The target is cytochrome c oxidase assembly factor 6 homolog from Neoptera, possibly a single domain of it, and the binder is a nanobody. All structures here are predictions, and every effect on binding is inferred from them rather than measured.

Target sequence: MAVPDKERRQKCWDARDAYWKCLDDGSGERDQREDACKQLKQLLSDSCPPVWVKHFDRRYDYLKYKEKIEKHGYEQPHGVNSQM

Starting nanobody: QVQLQESGGGLVQAGGSLRLSCVASGRGSTISFAVWFRQAPGKERKFVAAILDDDIRYAESVKGRFTISRDNAKNTVHLQMNSLKPEDTAVYYCHSRLEDDRGHYWGKGTQVTVSS

The two are predicted to dock like this:
């Protein structure tokens, strides 16, 4: 069920941003980074509707894939300017 | 211009305590949530603790030793660190969003050094 409450939506978005920052600050494979950030992933899951969490995971992976493709094979420190 | 300022770091013996503070300055400076990260020399920045409304989370390595809290009246978040160990040595960073602001902010970090 969607969560229409402004306060709960903002909490959900704050949890997403904290989790994504944790993922960006780590290195290694996605599974290792996700394990290091598991407490923030749980916070995300507790703060957001399940459908939104699934969307956010797919969106994060897509943005990282898109960022890699748009660079000419050059790796940079994290610096994605996302409107998300 | 809005900034976060961490303070309270220093040199302490193993087993000791420190209390870190993260203070928002500037207009509209009520902290909406806060996350503490730390970065040891040559290592990645790692999650330590978070507070979001009434939800509090800790990394397993600090549970039972660290306590995060927020003072809504003073725009300050604290990290009470007890039973410190040499492996807690790191620069500690506060990350937050301020209310009514979409921007996310980092402080410059505060050094914590725990000697054996």
């Amino acid at each position: 069920m969607a969560v229409p409450d402004k306060e709960r939506r903002q909490k959900c978005w704050d949890a997403r941003d904290a989790y994504w920052k944790c993922l960006d600050d780590g290195s290694g494979e996605r599974d290792q980074r996700e394990d290091a950030c598991k407490q923030l992933k749980q916070l995300l899951s507790d703060s957001c509707p399940p459908v939104w969490v699934k969307h956010f995971d797919r969106r994060y992976d897509y943005l990282k894939y898109k960022e890699k493709i748009e660079k000419h094979g050059y790796e940079q420190p994290h610096g994605v300017n996302s409107q998300m | 211009q809005v900034q976060l300022q961490e303070s309270g770091g220093g040199l302490v013996q193993a087993g000791g305590s420190l209390r870190l503070s993260c203070v928002a300055s500037g207009r509209g400076s009520t902290i909406s949530f806060a996350v503490w990260f730390r970065q040891a020399p040559g290592k990645e920045r790692k999650f330590v603790a978070a507070i979001l409304d009434d939800d509090i989370r800790y990394a397993e390595s600090v549970k039972g030793r660290f306590t995060i809290s927020r003072d809504n009246a003073k725009n300050t978040v604290h990290l009470q660190m007890n039973s410190l160990k040499p492996e807690d040595t790191a620069v500690y960073y506060c990350h937050s969003r301020l209310e009514d602001d979409r921007g996310h902010y980092w402080g410059k970090g505060t050094q914590v050094t725990v000697s054996s």

Residues are numbered sequentially along each chain, not by an antibody scheme. Changes are always in the binder, and target residues are marked as such.

The starting design lies across a mostly helical surface. Its Phe33 in CDR1 and Arg97 and His104 in CDR3 meet target Asp14 and Asp17, while CDR2 reaches target Lys11, Leu43 and Asp46. In the framework, Phe37 and Trp106 rest against target Lys21, Phe47 covers target Gln39 and Leu40, and Glu44 hydrogen-bonds to target Ser27 in a loop.

Q: The first trial combines Asp55Phe, His95Asp, Arg97His and His104Lys. Asp55 forms a salt bridge with target Lys11, and His95 touches target Lys21. Arg97 pairs with target Asp14, and His104 hydrogen-bonds to target Asp17. What happens?

A: The variant ranks far worse, with no reliable placement on the target, and the starting design stays. Losing the charge pairs at 55 and 97 is a plausible cause, but the changes cannot be judged separately.

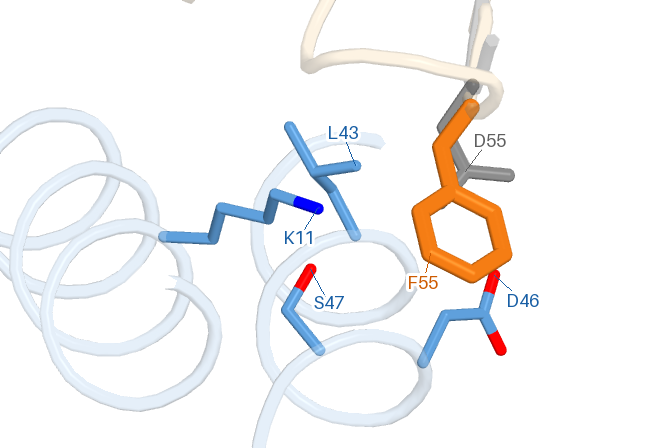
Asp55Phe near target Lys11, Leu43, Asp46 and Ser47; in all close-ups the old side chain is gray, the new one orange and the target's residues blue. Only one of the repeated predictions is pictured each time, with dashes for its possible hydrogen bonds; only those that persist from model to model count as bonds in the text.

Q: How do Ser32Arg, Phe33Ile, Asp55Lys and Leu98Val fare together? Ser32 only grazes target Asp14, while Phe33 rests against it. Asp55 meets target Lys11 and Leu43, and Leu98 has no lasting contact.

A: The modelled interface improves, making this the best design so far. Arg32 lies against target Gln10 and forms a salt bridge with target Asp14, which Ile33 also touches. Lys55 lies along target Leu43 and Asp46, the binder's Asp53 takes over the pairing with target Lys11, and Val98 stays clear. Better charge matching probably helps, though no single change can be credited.

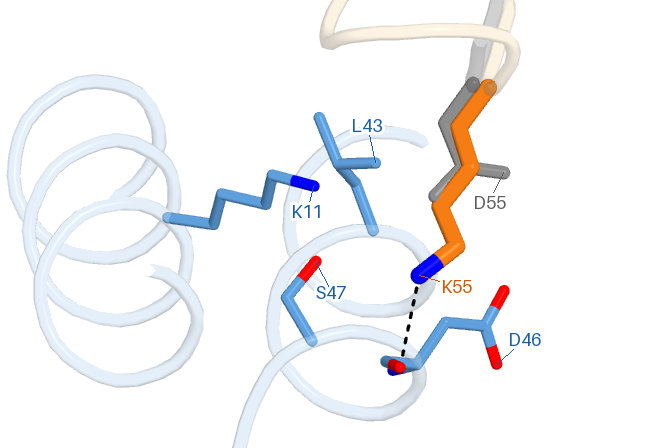
Asp55Lys beside target Lys11, Leu43, Asp46 and Ser47.

Q: Leu52, in CDR2, sits against target Lys11 and Leu43. What does Leu52Phe do?

A: It scores far below the best design so far and is dropped. Phe52 keeps those neighbours and adds target Asp14, so the contacts do not explain the loss. The larger, rigid ring may fit poorly in this space.

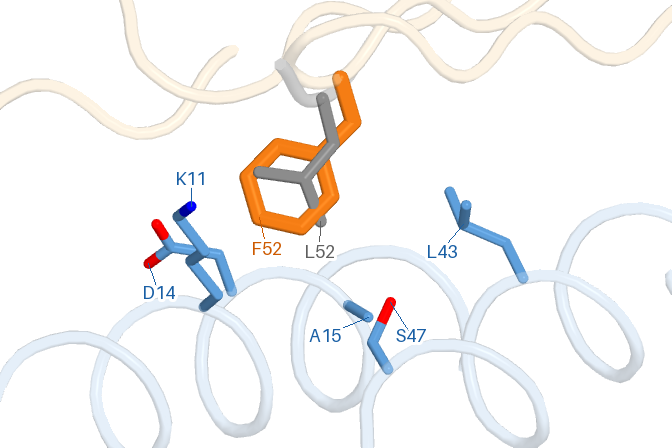
Leu52Phe among target Lys11, Asp14, Ala15, Leu43 and Ser47.

Q: Tyr58, also in CDR2, makes only glancing contact with target Gln39. What is the effect of Tyr58Ala?

A: The change is predicted to be neutral and is not kept. Ala58 is just as marginal a neighbour of target Gln39, suggesting that the ring contributes little to the interface.

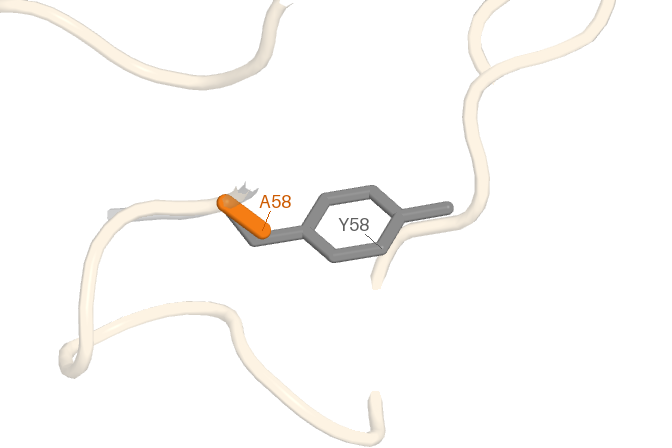
Tyr58Ala, with no target residue close enough to be drawn.

Q: Consider Arg32His, Val35Trp, Asp53Asn and Arg57Asn. Arg32, Asp53 and Arg57 form salt bridges with target Asp14, Lys11 and Asp46 respectively, and Val35 just brushes target Ala18. How does the variant rank?

A: It ranks far worse and is discarded, its position on the target now uncertain. The charges behind those salt bridges are essentially gone, and tryptophan may crowd a spot that holds valine. Either could be responsible.

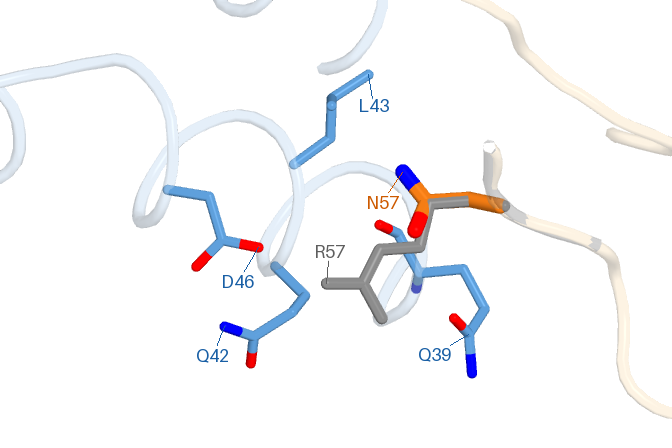
Arg57Asn, laid onto the earlier design's pose, with target Gln39, Gln42, Leu43 and Asp46.

Q: Arg32 touches target Gln10 and pairs with target Asp14. Arg97 touches the same aspartate and pairs with target Asp17. What follows from Arg32His with Arg97His?

A: The pair is predicted to be strongly deleterious, yields no dependable complex and is rejected. Histidine is shorter than arginine and mostly uncharged at neutral pH. This acidic patch probably needs long, positive side chains, although the trial cannot say which arginine matters more.

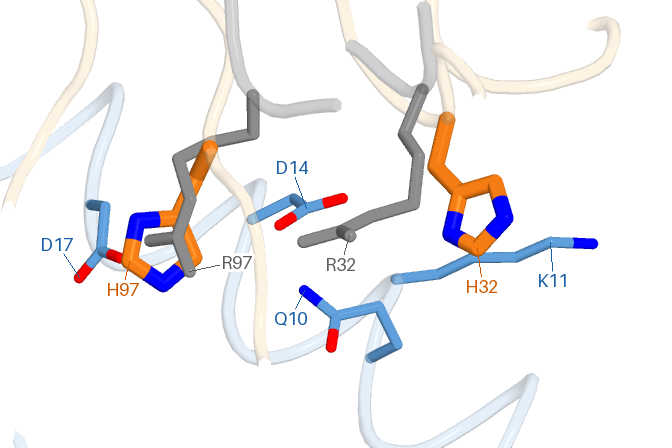
Arg97His and Arg32His with target Gln10, Lys11, Asp14 and Asp17.

Q: Take Arg32Gln, Val35Asn, Lys55Arg and Arg57Thr. The arginines pair with target Asp14 and Asp46, Val35 lies at the edge of target Ala18, and Lys55 runs along target Leu43 and Asp46. What is the result?

A: The variant scores far below the best design so far and is set aside, with no trustworthy binding arrangement. Position 55 stays positive, but that evidently cannot offset the other changes. The lost charges at 32 and 57 are likely contributors.

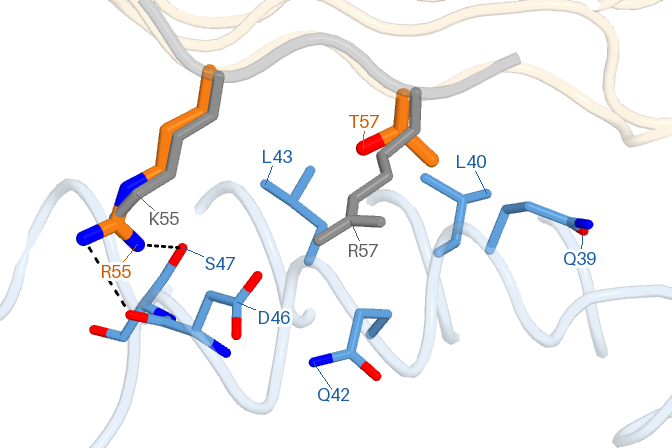
Lys55Arg and Arg57Thr near target Gln39, Leu40, Gln42, Leu43, Asp46 and Ser47.

Q: Arg57 lies against target Gln39 and Gln42 and forms a salt bridge with target Asp46. What about Arg57Lys alone?

A: It ranks about the same, so arginine stays. Lys57 preserves these contacts, including the salt bridge, and also touches target Leu43. A long, positive side chain of either kind seems to serve here.

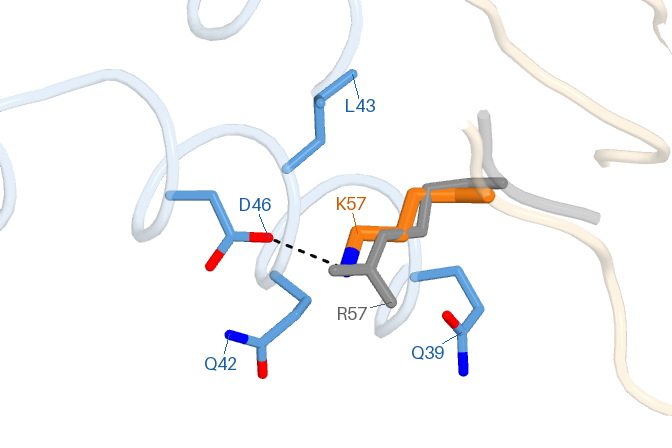
Arg57Lys with target Gln39, Gln42, Leu43 and Asp46.

Q: Ile33 touches target Asp14, Leu52 meets target Lys11 and Leu43, Asp53 pairs with target Lys11, and Tyr58 skims target Gln39. How does the design respond to Ile33Val, Leu52Glu, Asp53Asn and Tyr58Gly?

A: It ranks far worse, no convincing complex emerges, and none of the changes is kept. Glu52 would put a negative charge near target Leu43 and Asp14, while Asn53 cannot form a salt bridge. Both are plausible causes, but neither is isolated.

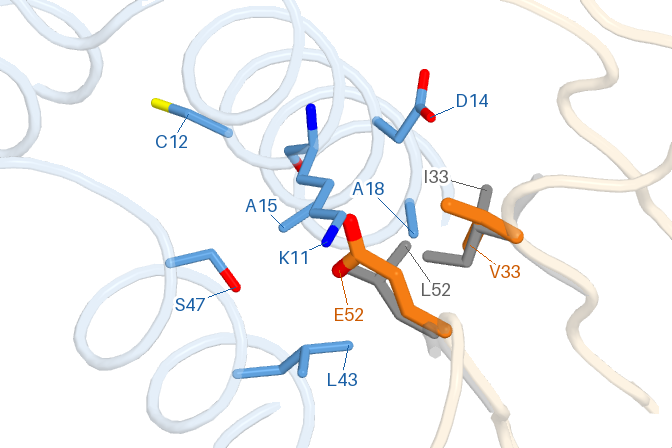
Leu52Glu and Ile33Val, laid onto the earlier design's pose, with target residues including Lys11, Asp14, Ala15, Ala18 and Leu43.

Q: Arg32 contacts target Gln10 and Asp14. Asp53 pairs with target Lys11, close to the like charge of target Glu7. What do Arg32Leu and Asp53Glu do?

A: The modelled interface deteriorates, and the variant is not kept. Glu53 reproduces the aspartate's contacts, whereas Leu32 hardly reaches target Gln10 or Asp14. The binder's Arg97 switches its salt bridge from target Asp17 to Asp14. Losing the charge at 32 is the likelier cause, as one arginine is left to serve both aspartates.

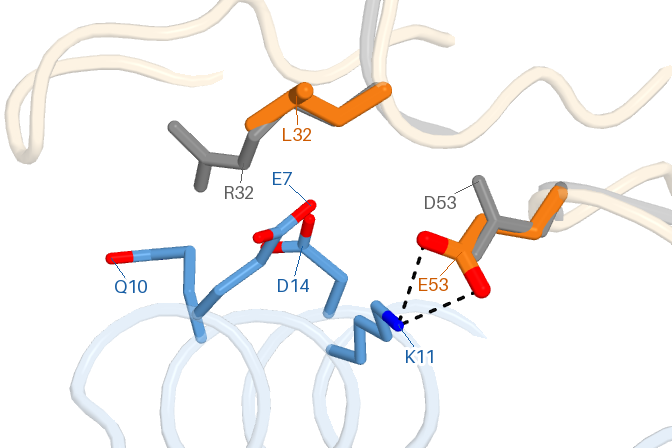
Asp53Glu and Arg32Leu with target Glu7, Gln10, Lys11 and Asp14.

Q: Another trial joins Ile33Arg, Ala50Trp, Asp53Gln and Arg97Ile. Ile33 and Arg97 touch target Asp14, with Arg97 also pairing with target Asp17. Ala50 lightly contacts target Leu40 and Leu43, and Asp53 pairs with target Lys11. Where does it rank?

A: It falls far below the best design so far, lacks a reliable docked position and is dropped. A new arginine at 33 does not rescue a design missing the charges at 53 and 97. Trp50 may also be too bulky beside the target's leucines.

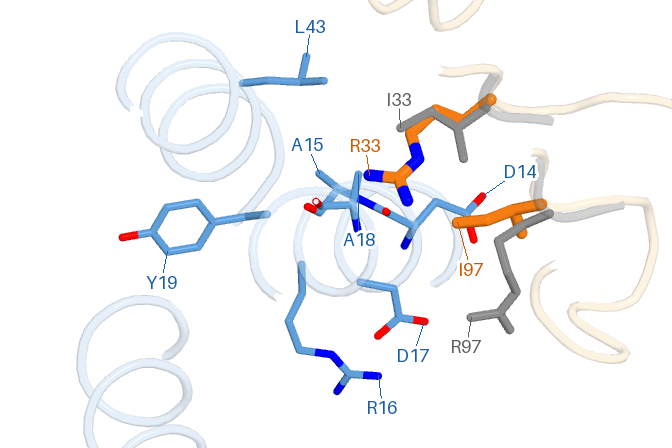
Ile33Arg and Arg97Ile, laid onto the earlier design's pose, with target residues including Asp14, Asp17, Ala18 and Leu43.

Q: What comes of Arg32Ser, Ile33Lys, Arg57Asn and Tyr58His? Arg32 and Ile33 both meet target Asp14, Arg57 pairs with target Asp46, and Tyr58 is on the fringe of target Gln39.

A: The combination is predicted to be strongly deleterious and is rejected, with the binder's placement unresolved. The starting design docks with Ser32, so that change alone seems an insufficient explanation. Losing the charge at 57 or forcing lysine into position 33 may add to the damage.

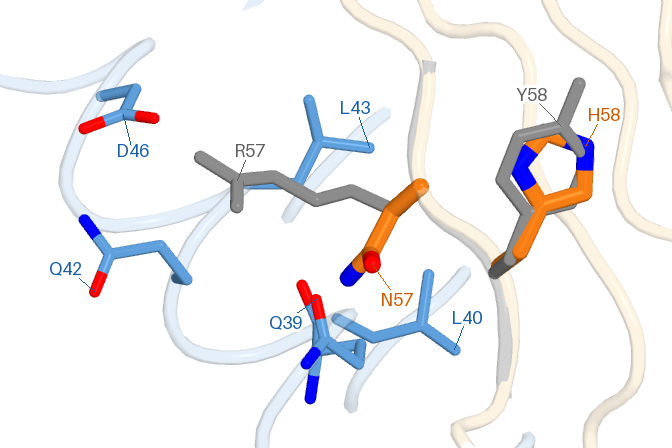
Arg57Asn and Tyr58His, laid onto the earlier design's pose, with target Gln39, Leu40, Gln42, Leu43 and Asp46.

Q: His104, in CDR3, rests against target Asp17. What does His104Phe do?

A: The change is predicted to be beneficial and gives the new best design so far. Phe104 touches target Ala18 as well as Asp17. Nearby, the binder's Arg97 gains a salt bridge with target Asp14, and its Arg45 gains one with target Asp25. The gain belongs to this one change, probably because a nonpolar ring suits the helix surface around the alanine.

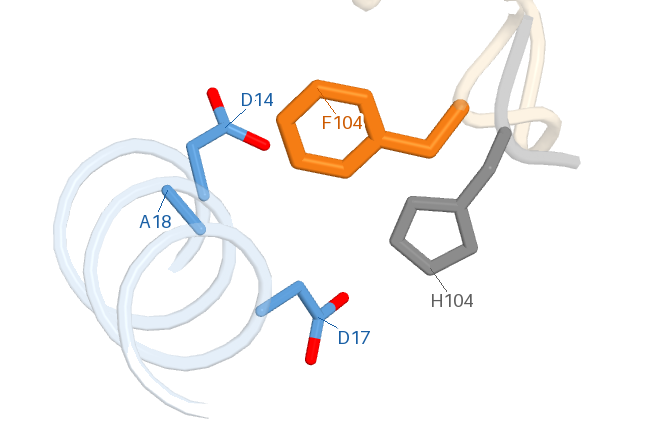
His104Phe against target Asp14, Asp17 and Ala18.

Q: Leu52 contacts target Lys11 and Leu43, while Asp100 in CDR3 has no persistent partner. How do Leu52Asn and Asp100Gly compare with the best design so far?

A: The variant scores above it, and both changes are carried forward. Asn52 still touches target Leu43 and now hydrogen-bonds to target Ser47 and the backbone of target Lys11. The binder's Val35 also settles against target Leu40. A compact amide that can satisfy these polar groups is the likely reason. Gly100 makes no steady contact, but an effect on loop shape or overall charge cannot be excluded.

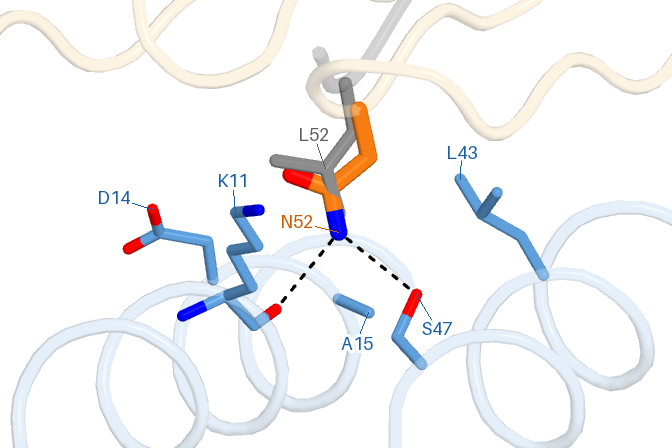
Leu52Asn among target Lys11, Asp14, Ala15, Leu43 and Ser47.

Q: Asn52 hydrogen-bonds to target Lys11 and Ser47, and Asp53 pairs with that lysine. Gly28 and Val98 have no steady contacts. What happens with Gly28Thr, Asn52Leu, Asp53Gly and Val98Phe?

A: The modelled interface deteriorates, so the best design so far stands. Leu52 touches target Lys11, Ala15 and Leu43 without the hydrogen bonds, and Gly53 loses the salt bridge. Thr28 and Phe98 stay off the interface. The polar losses in CDR2 probably account for the decline, in unknown shares.

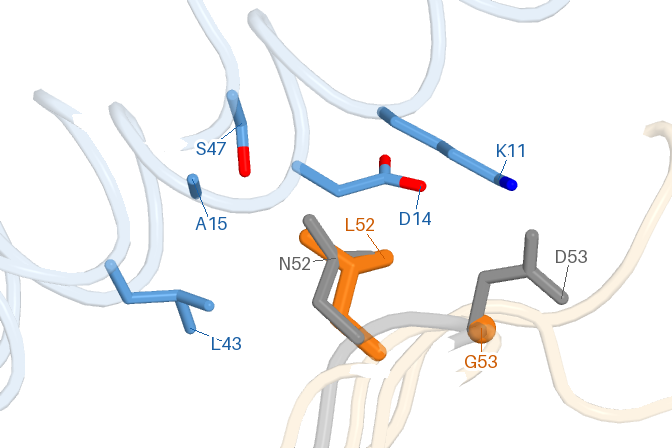
Asn52Leu and Asp53Gly with target Lys11, Asp14, Ala15, Leu43 and Ser47.

Q: Val35 touches target Leu40, Arg57 pairs with target Asp46, and Arg97 bridges target Asp14 and Asp17. Phe104 covers target Asp17, Ala18 and Lys21. What results from Val35Asp, Arg57Lys, Arg97Asp and Phe104His?

A: The variant ranks far worse, cannot be placed reliably and is discarded. Lys57 and His104 each appear in earlier designs that dock, so suspicion falls on the new aspartates. Asp97 would face the target's own negative charges, and Asp35 would press a charge against a leucine.

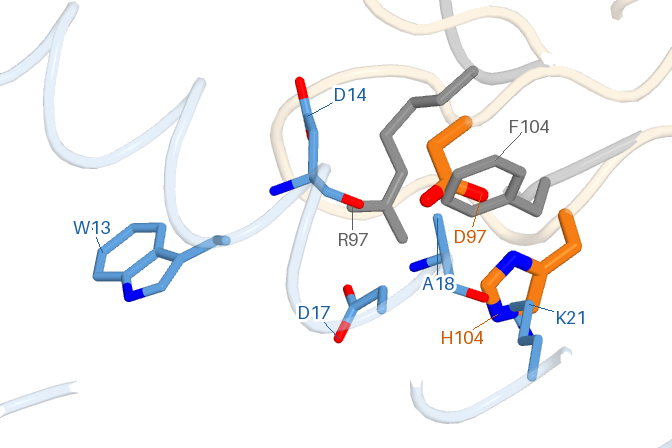
Phe104His and Arg97Asp, laid onto the earlier design's pose, with target Trp13, Asp14, Asp17, Ala18 and Lys21.

The best design overall carries Ser32Arg, Phe33Ile, Leu52Asn, Asp55Lys, Leu98Val, Asp100Gly and His104Phe. It ranks far better than the start, and its interface is predicted with confidence.

Final nanobody: QVQLQESGGGLVQAGGSLRLSCVASGRGSTIRIAVWFRQAPGKERKFVAAINDDKIRYAESVKGRFTISRDNAKNTVHLQMNSLKPEDTAVYYCHSRVEGDRGFYWGKGTQVTVSS

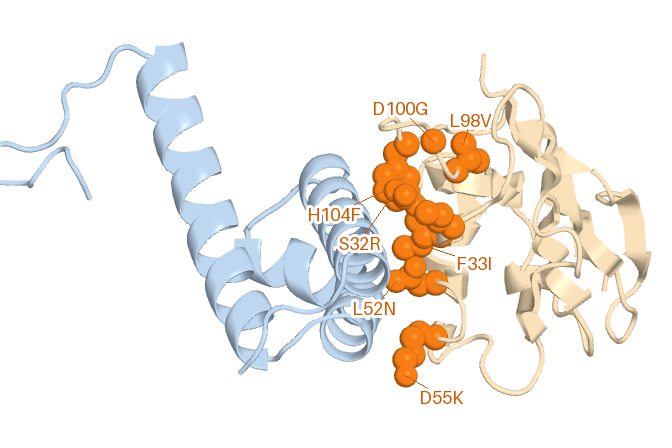
The whole final complex, with the target pale blue, the binder pale orange and the side chains that differ from the start as orange spheres.

Against this target, the predictions favor closely matched charges. Arginines at binder positions 32 and 97 suit target Asp14 and Asp17. Arginine or lysine at 57 pairs with target Asp46, with Lys55 alongside, and an acidic residue at 53 answers target Lys11.

They also favor phenylalanine at 104 over target Ala18, and a compact hydrogen-bonding asparagine at 52 between target Lys11 and Ser47. Ile33, Val35 and Phe47 supply nonpolar contact, and Glu44 holds target Ser27, while the ring at 58 appears dispensable. The clearest thing to avoid is phenylalanine at 52. On the evidence of combined changes, the predictions also disfavor stripping the charges at 32, 53, 57 and 97, placing acid at 35 or 97, and putting tryptophan at 35 or 50.